Student: What is the starting design, and how does it sit on its target?
The target is the bacterial antitoxin HicB: MDYQYPAQLTKLDNGSVMAEFRDVPEALTHGADEENALTWARDALLVALSGYMDDRRPIPPPTKPKRGEPVVEVPPLQAMKLAIYQAMLEQQVTQATLGEQMGIDGRQVRRILDLDHNTRIDHLLRALDVLGKRISVAISNAA
The binder is a nanobody, numbered sequentially along its chain: DVQLQASGGGSVQAGGSLRLSCVASQNISSFRIMGWYRQVPGSQRERVALIGSHVSKYAGSVEGRFTISRDNAKNSIYLQMNNLKPEDSAVYYCRALSRHGYWGQGTQVTVSS

Co-folded model of the target and the binder:
């Protein structure tokens, strides 16, 4: 699953810009201009996705960008955490069970699933491995 | 630990108005998004209104009738509900999102024909 969400920007009467995501409605913010609004939109997106995880809801899949829609990417570390969460939800694996299978306590499992915690990549890879998931890394030219 | 206290529910005839309040136990300027949700027994909670620092968004079914607002000095958000309809009857919950999501306890709204 690719965690890249198209954003919708709307110029407001006071000259500021609202940013929202049709795929993640809770991710709502604003900025002084388009660039500023998009900067805040990534944080708003991560906060909103944390709410889905807290509610034990599926992560909304992104739709294809329409013409002119900028795309906001979830950073790789957080994308791996979302993937771990989604795999747990699909496989009905509890936090207790994941901790047991990894040999770690519940506090460490909560950190793996915390989008704000800077978890080591080897811990995230181990969690994915336990859940029967593999990642591949592709490097492309910047646009 | 964040606590959210929702109040202001009650019974009203169709066409009437109610104002819901949600008071947070700490400074609400730290929350990225706050909002109101509602739930009818047997259904999932549905989003009614969201508010950021200076922007708001509404479900289509309530747009033009409901107004969400915030007062950082009182650590509160509000939902002004006008022209209420029987289908607006539900338990209303406030929610706050920062690094974690928090729910208030519900307040019942009942709209009679």
């Amino acid at each position: 699953m690719d965690y890249q969400y198209p954003a919708q920007l709307t110029k407001l009467d006071n000259g500021s810009v609202m940013a929202e995501f049709r795929d993640v409605p809770e991710a709502l913010t604003h900025g002084a201009d388009e660039e500023n609004a998009l900067t805040w939109a990534r944080d708003a997106l991560l906060v909103a996705l944390s709410g889905y995880m807290d509610d034990r809801r599926p992560i909304p899949p992104p739709t294809k960008p329409k013409r002119g829609e900028p795309v906001v990417e979830v950073p790789p570390l957080q994308a791996m955490k979302l993937a771990i969460y989604q795999a747990m939800l699909e496989q009905q694996v509890t936090q207790a069970t994941l901790g047991e299978q990894m040999g770690i306590d519940g506090r460490q499992v909560r950190r793996i699933l915390d989008l704000d915690h800077n978890t080591r990549i080897d811990h995230l890879l181990r969690a994915l491995d336990v859940l029967g998931k593999r990642i591949s890394v592709a490097i492309s030219n910047a646009a | 630990d964040v606590q959210l206290q929702a109040s202001g529910g009650g019974s009203v005839q169709a066409g009437g108005s109610l104002r819901l309040s949600c008071v947070a136990s700490q400074n609400i300027s730290s929350f990225r998004i706050m909002g109101w949700y509602r739930q009818v027994p047997g259904s999932q909670r549905e989003r009614v209104a969201l508010i950021g620092s200076h922007v708001s968004k509404y479900a289509g079914s309530v747009e033009g009738r409901f107004t969400i607002s915030r007062d950082n000095a009182k650590n509160s958000i509000y939902l002004q509900m006008n022209n209420l309809k029987p289908e607006d009857s539900a338990v209303y919950y406030c929610r706050a999102l920062s690094r974690h999501g928090y729910w208030g306890q519900g307040t019942q709204v009942t709209v009679s024909s």

Tutor: The structures and outcomes here all come from computer prediction, not measurement, and real binding may differ. The binder's CDR1 reaches the target's helix at W40, D43 and V47, while CDR2 lies against the strand residues M18, E20 and L28 to H30. CDR3 meets the target's G51, D54, D55 and D116, and the framework adds R47 against target E26 and W103 against target D55.

Student: With L to P at position 50 and R to S at position 95, does the binder bind more tightly?

Tutor: No, predicted binding is weaker. In the starting design, CDR2's L50 rests on target E26, while CDR3's R95 forms a salt bridge with target D55 and a hydrogen bond to the backbone of G51. The mutant has no reliable pose. Proline may distort the strand and serine cannot replace the charge, but the two effects can't be separated.

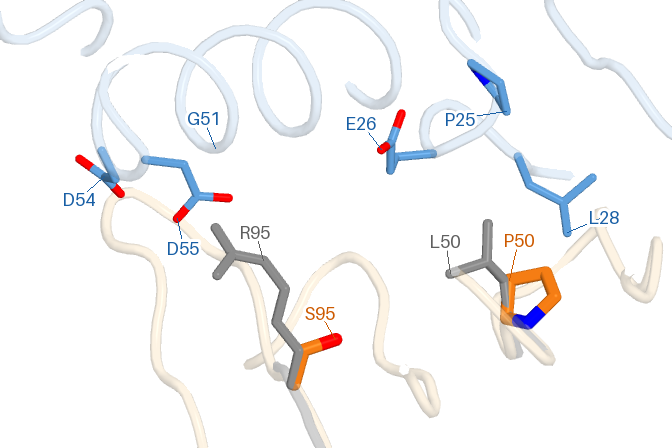
L to P at 50 and R to S at 95 are overlaid on the earlier pose, old side chains gray and new orange, with target E26, G51 and D55 in blue. In every panel, a dashed line is a polar contact in that particular model; the description keeps to bonds found in a majority of the models.

Student: If S to T at position 56 were the only difference, would binding remain the same?

Tutor: No, it is predicted to fall sharply. This CDR2 serine only grazes target L28, and with threonine the binder cannot be placed confidently. So faint a contact doesn't explain so large a loss.

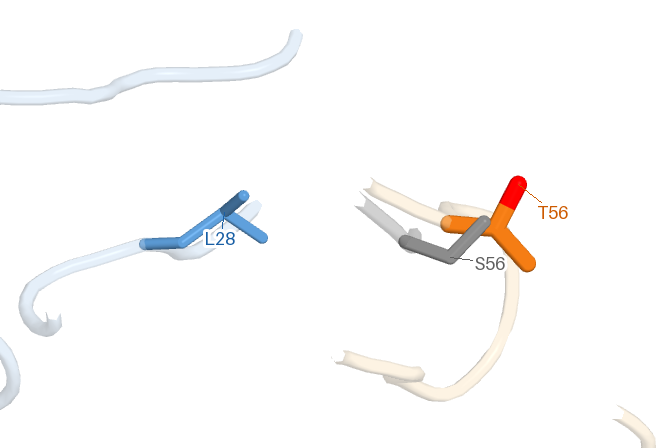
S to T at binder position 56 is shown with target L28.

Student: Do R to H at position 32 and I to V at position 33 sacrifice binding strength?

Tutor: Yes, the model expects some loss. In CDR1, R32 lies along target W40 and V47, bonds to the W40 backbone and pairs with D43, while I33 touches target L28. Both replacements are shorter, but the mutant's pose is uncertain and neither can be singled out.

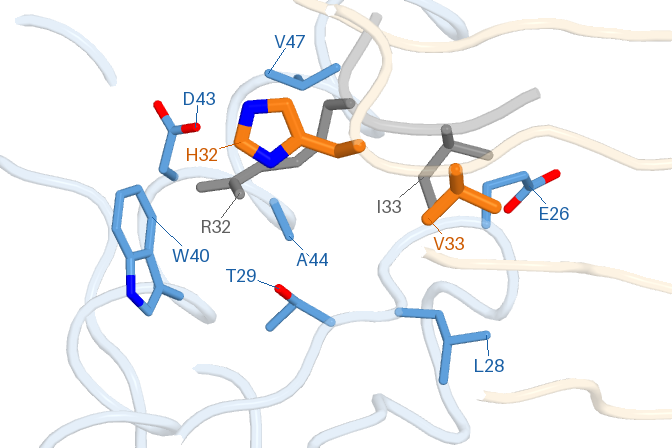
R to H at 32 and I to V at 33 appear with target L28, W40, D43 and V47.

Student: True or false: G to S at position 101 makes it a weaker binder.

Tutor: False, it is predicted to be stronger. This CDR3 position keeps its backbone hydrogen bond to target D54, and serine adds one to target D55, plausibly because a small hydroxyl suits that carboxylate. Nearby, binder L97 gains contact with target V47. Binder R95 trades its bond to target G51 for a salt bridge with E26, though it also nears the target's positive R57. This mutant becomes the running best.

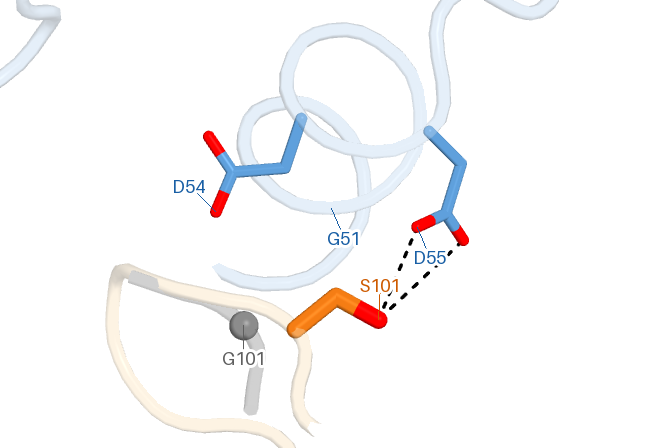
G to S at binder position 101 is shown with target G51, D54 and D55.

Student: Tell me whether R to I at position 99 affects binding.

Tutor: It seems to: predicted binding weakens greatly. In the running best, this CDR3 arginine forms salt bridges with target D43 and D116 and leans on V47. Isoleucine yields no dependable pose, perhaps because it lacks both the reach and a polar tip for those acids.

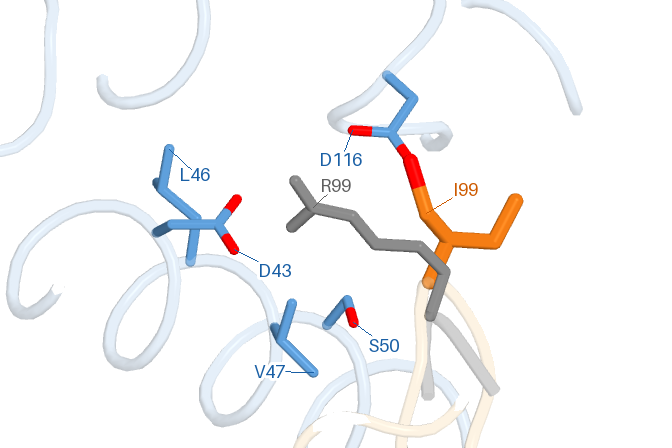
R to I at binder position 99 appears with target D43, V47 and D116.

Student: Does the mutant with R to K at position 95 bind more tightly than the running best?

Tutor: No, predicted binding is essentially unchanged, so R95 stays. Lysine keeps the salt bridge to target D55 and remains near target R57, but loses the bridge to E26. Binder L50 and L97 pick up contacts with target P25 and A48, respectively. A positive charge facing D55 may be what counts.

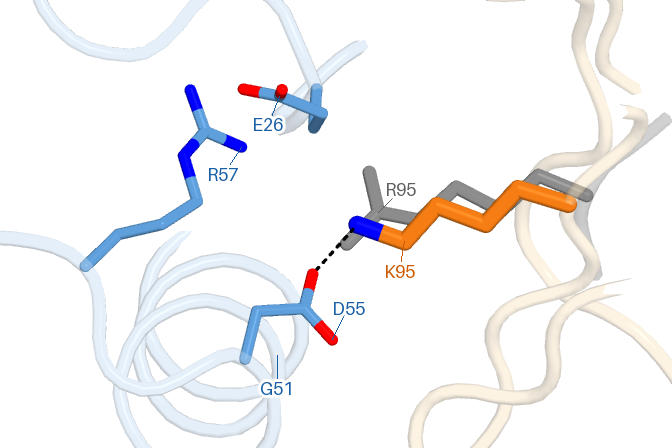
R to K at binder position 95 is shown with target E26, D55 and R57.

Student: If S to D at position 101 were the only change, would binding hold steady?

Tutor: No, it is expected to drop steeply. Serine bonds with target D54 and D55, whereas the aspartate mutant has no trustworthy placement. A negative charge beside two acids probably repels them.

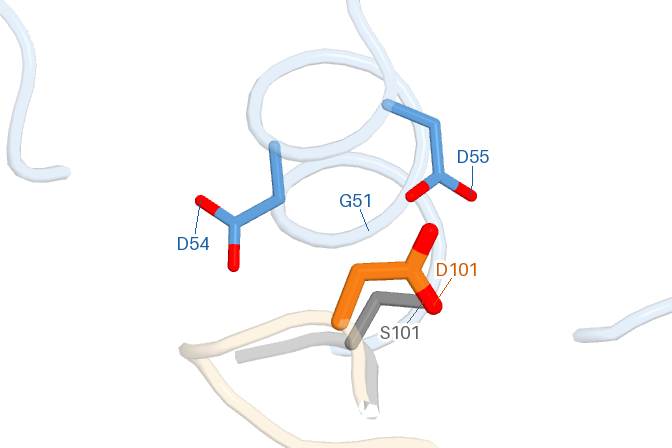
S to D at binder position 101 is overlaid on the earlier pose beside target D54 and D55.

Student: Do G to S at position 52 and H to E at position 54 cost binding strength?

Tutor: No, predicted strength improves. In CDR2, G52 has no stable contact, but serine nestles against target L28 and hydrogen-bonds to its backbone. H54 rests on target H30, which glutamate only brushes. Binder K57 gains contact with target L28 and a bond to the P25 backbone, and binder L50 settles on target E26, while I33 leaves L28. The serine's bond is a plausible cause, but the mutations arrive together. Both enter the running best.

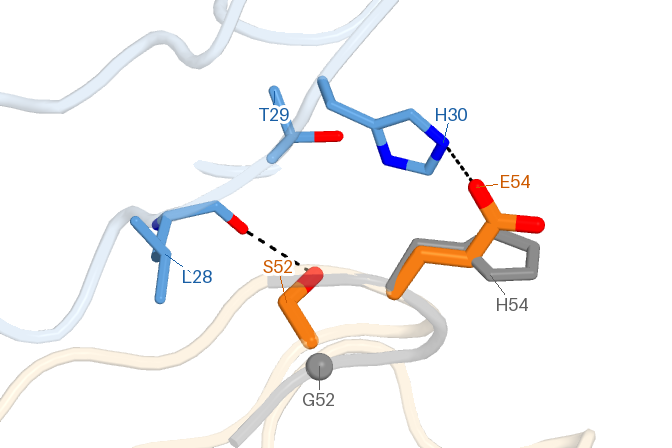
G to S at 52 and H to E at 54 appear with target L28, T29 and H30.

Student: True or false: S to R at position 52 with K to E at position 57 weakens the binder.

Tutor: True, it is predicted to be far weaker, with no convincing pose. S52 sits against target L28, and CDR2's K57 pairs with target E20 and contacts P25 and L28. Arginine may crowd the strand, and glutamate would face a like charge at E20. Either or both could be responsible.

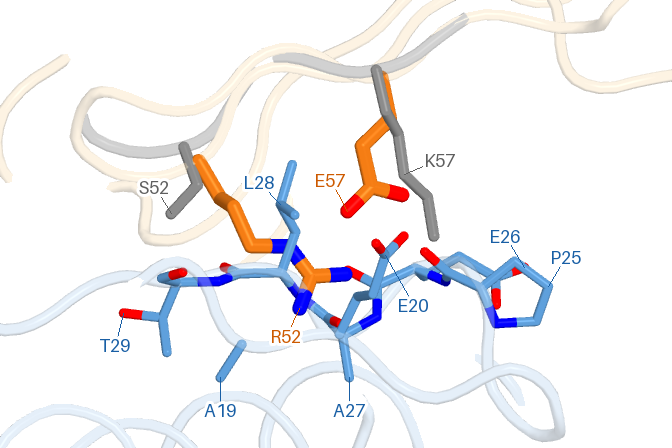
S to R at 52 and K to E at 57 are overlaid on the earlier pose near target E20, P25 and L28.

Student: Does S to G at position 56 affect binding?

Tutor: It seems to: modelled binding weakens. Serine's light touch on target M18 and L28 disappears, and the neighboring binder V55 loses its hold on target L28 and T29. Since threonine also fares poorly, serine may support a local shape that neither a flexible nor a branched residue preserves.

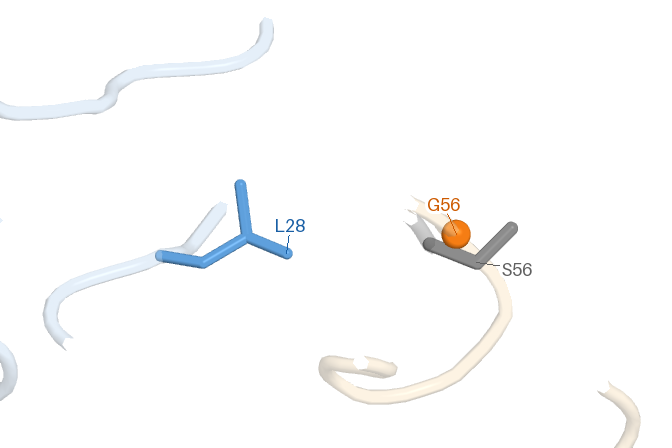
S to G at binder position 56 is shown with target L28.

Student: Does E to F at position 54 make binding tighter?

Tutor: No, it is predicted to be much the same, and E54 stays. Glutamate skims target H30, while phenylalanine lies against both H30 and L12. Extra contact at this spot apparently earns little.

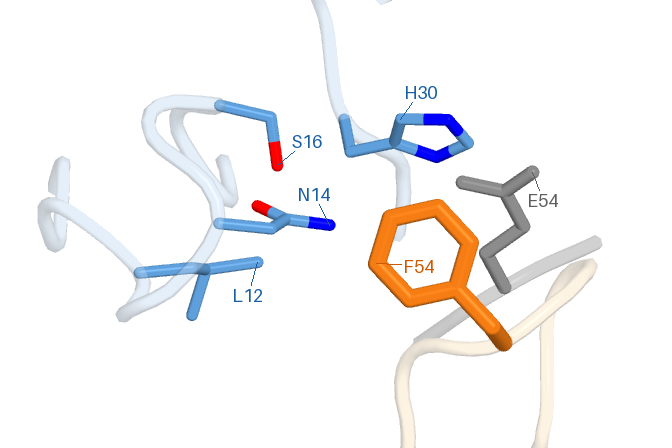
E to F at binder position 54 appears with target L12 and H30.

Student: With only L to I at position 97, would binding remain the same?

Tutor: No, the prediction is a decrease. This CDR3 leucine lightly touches target E26, V47, A48 and G51, whereas isoleucine packs against V47 alone. Branching closer to the backbone may suit the space less well, though the contacts don't settle it.

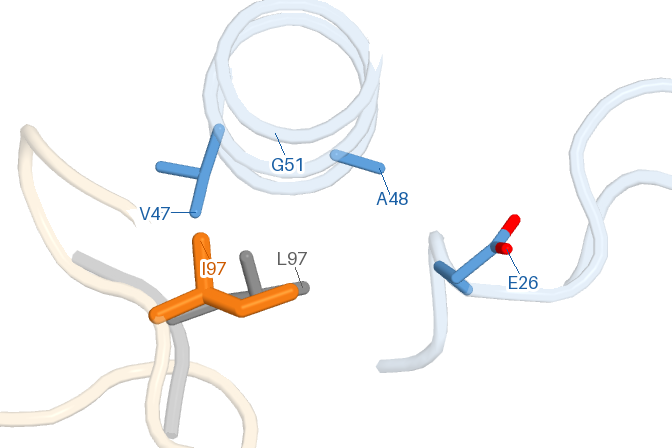
L to I at binder position 97 is shown with target E26, V47, A48 and G51.

Student: Does E to D at position 54 give up binding strength?

Tutor: No, predicted strength is preserved, and the running best stands. Both acids just graze target H30. Together with the phenylalanine result, this suggests a tolerant position.

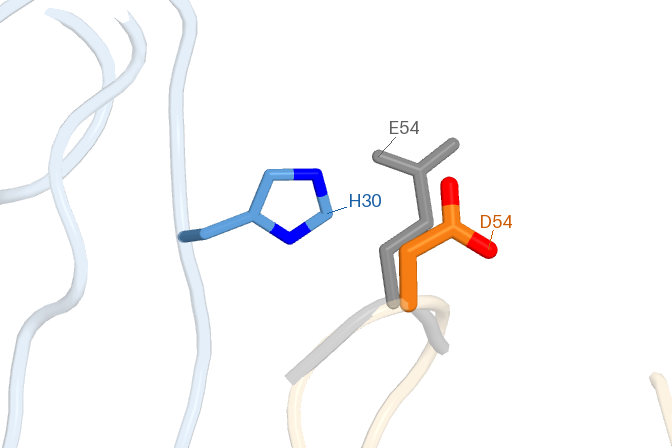
E to D at binder position 54 appears with target H30.

Student: True or false: S to N at position 52 makes binding weaker.

Tutor: True, in the prediction. Asparagine keeps the bond to the target's L28 backbone and adds one to H30, but loses serine's packing on L28. Binder I33 regains that residue, yet binder R32, L50 and V55 lose contact with target A44, E26 and T29, respectively. The larger side chain seems to unsettle its surroundings.

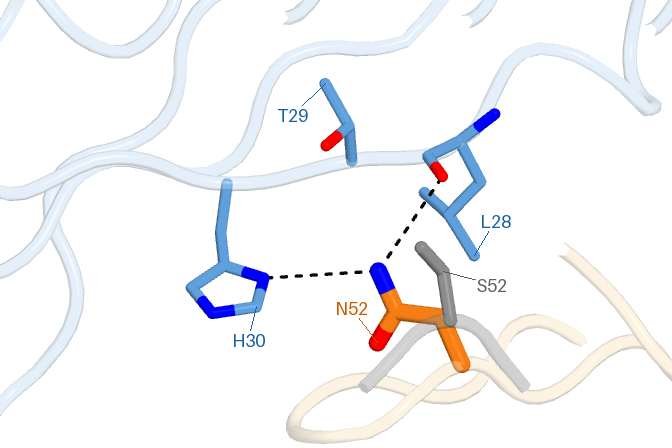
S to N at binder position 52 is shown with target L28, T29 and H30.

Student: Tell me whether R to P at position 32 affects binding.

Tutor: It doesn't appear to in the model, so R32 stays. Proline gives up the salt bridge to target D43 and the packing on W40 and A44, keeping only V47, while binder I33 gains contact with target E26. Arginine's many contacts look dispensable, so losing them may not explain the earlier double mutant at 32 and 33.

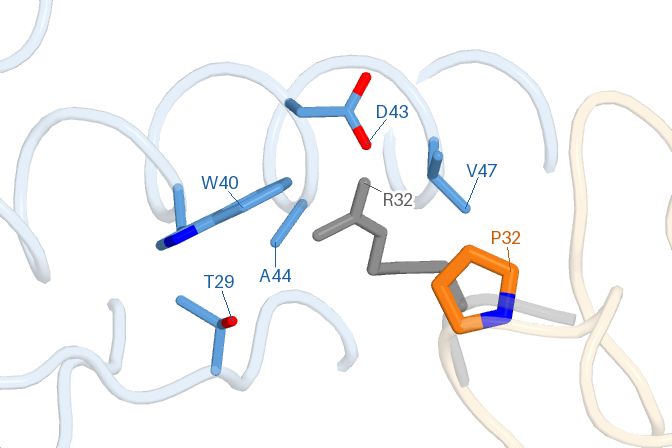
R to P at binder position 32 appears with target W40, D43, A44 and V47.

Student: Does the mutant with R to Y at position 99 bind more tightly than the running best?

Tutor: Yes, it is predicted to. Arginine at this stage only rests on target D116. Tyrosine spreads across target L46, V47, L115 and D116 and hydrogen-bonds to D43. Its ring probably suits the hydrophobic patch, while its hydroxyl supplies the polar tip that isoleucine lacks. Y99 joins the running best.

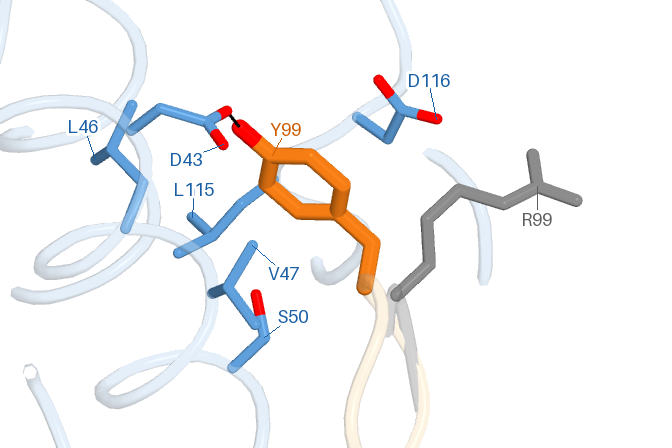
R to Y at binder position 99 is shown with target D43, L46, V47, L115 and D116.

Student: If L to R at position 97 and Y to D at position 99 were the only differences, would binding stay the same?

Tutor: No, a large decrease is predicted, and the pose becomes uncertain. L97 rests on target V47, and Y99 covers the adjoining patch. Both mutations bring charge to hydrophobic surface, and aspartate would lie near target D43 and D116, but their separate effects are unknown.

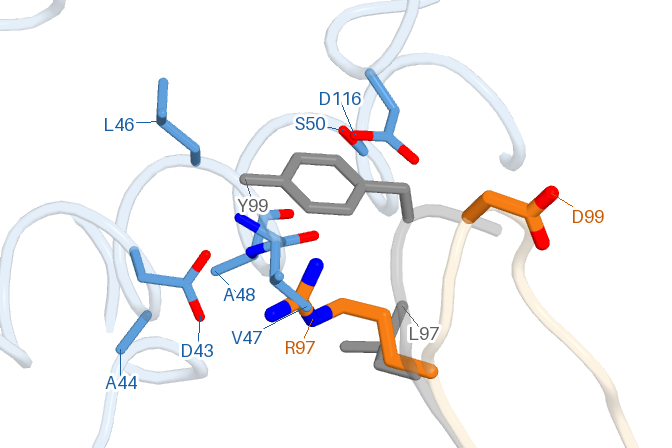
L to R at 97 and Y to D at 99 are overlaid on the earlier pose near target D43, V47 and D116.

Student: Does S to H at position 52 sacrifice binding strength?

Tutor: Yes, predicted strength falls. Histidine contacts target L28 and T29 and bonds to T29, but loses serine's bond to the L28 backbone. Binder E54 and V55 also slip off target H30 and T29, respectively. As with asparagine, extra bulk seems to cost neighboring contacts.

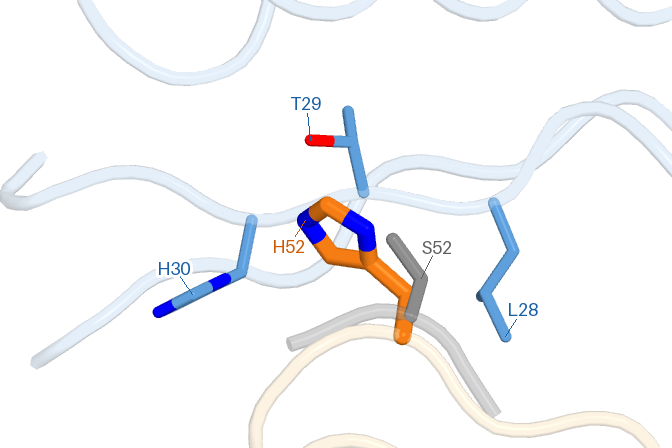
S to H at binder position 52 appears with target L28, T29 and H30.

Student: Which design is best overall?

Tutor: The one carrying G to S at 52, H to E at 54, R to Y at 99 and G to S at 101. It has a confident pose and is predicted to bind far better than the start.
Its sequence is: DVQLQASGGGSVQAGGSLRLSCVASQNISSFRIMGWYRQVPGSQRERVALISSEVSKYAGSVEGRFTISRDNAKNSIYLQMNNLKPEDSAVYYCRALSYHSYWGQGTQVTVSS

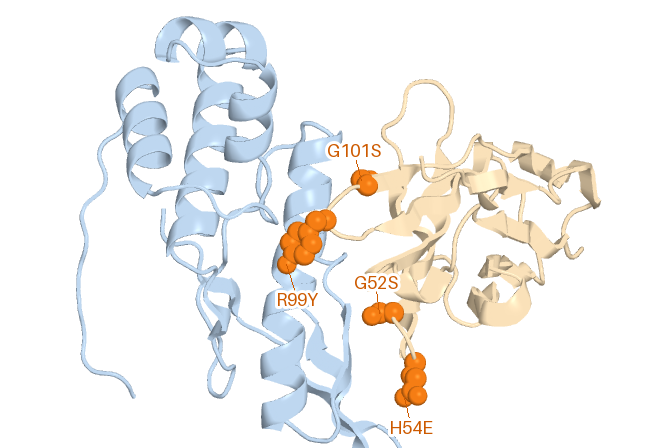
The final complex shows the target in pale blue, the binder in pale orange and the mutated side chains as orange spheres.

Student: What does this target want from a binder?

Tutor: In CDR3, the predictions favor tyrosine at 99, covering target L46, V47 and L115 and bonding to D43, with leucine at 97 beside V47. Facing the target's acidic D54 and D55, they favor serine at 101 and retain a positive residue at 95, alongside framework W103.

In CDR2, they favor small serines at 52 and 56, near target L28. Binder V55 on the target's strands, K57 at target E20 and framework R47 at target E26 also carry the modelled interface, though none is tested alone. Binder position 54 accepts quite different side chains, and 32 accepts proline.

The predictions disfavor an acid at 101, isoleucine at 97 or 99, threonine or glycine at 56, and anything tried at 52 that is bulkier than serine. Acids at 57 and 99 also look risky, though that evidence comes only from double mutants.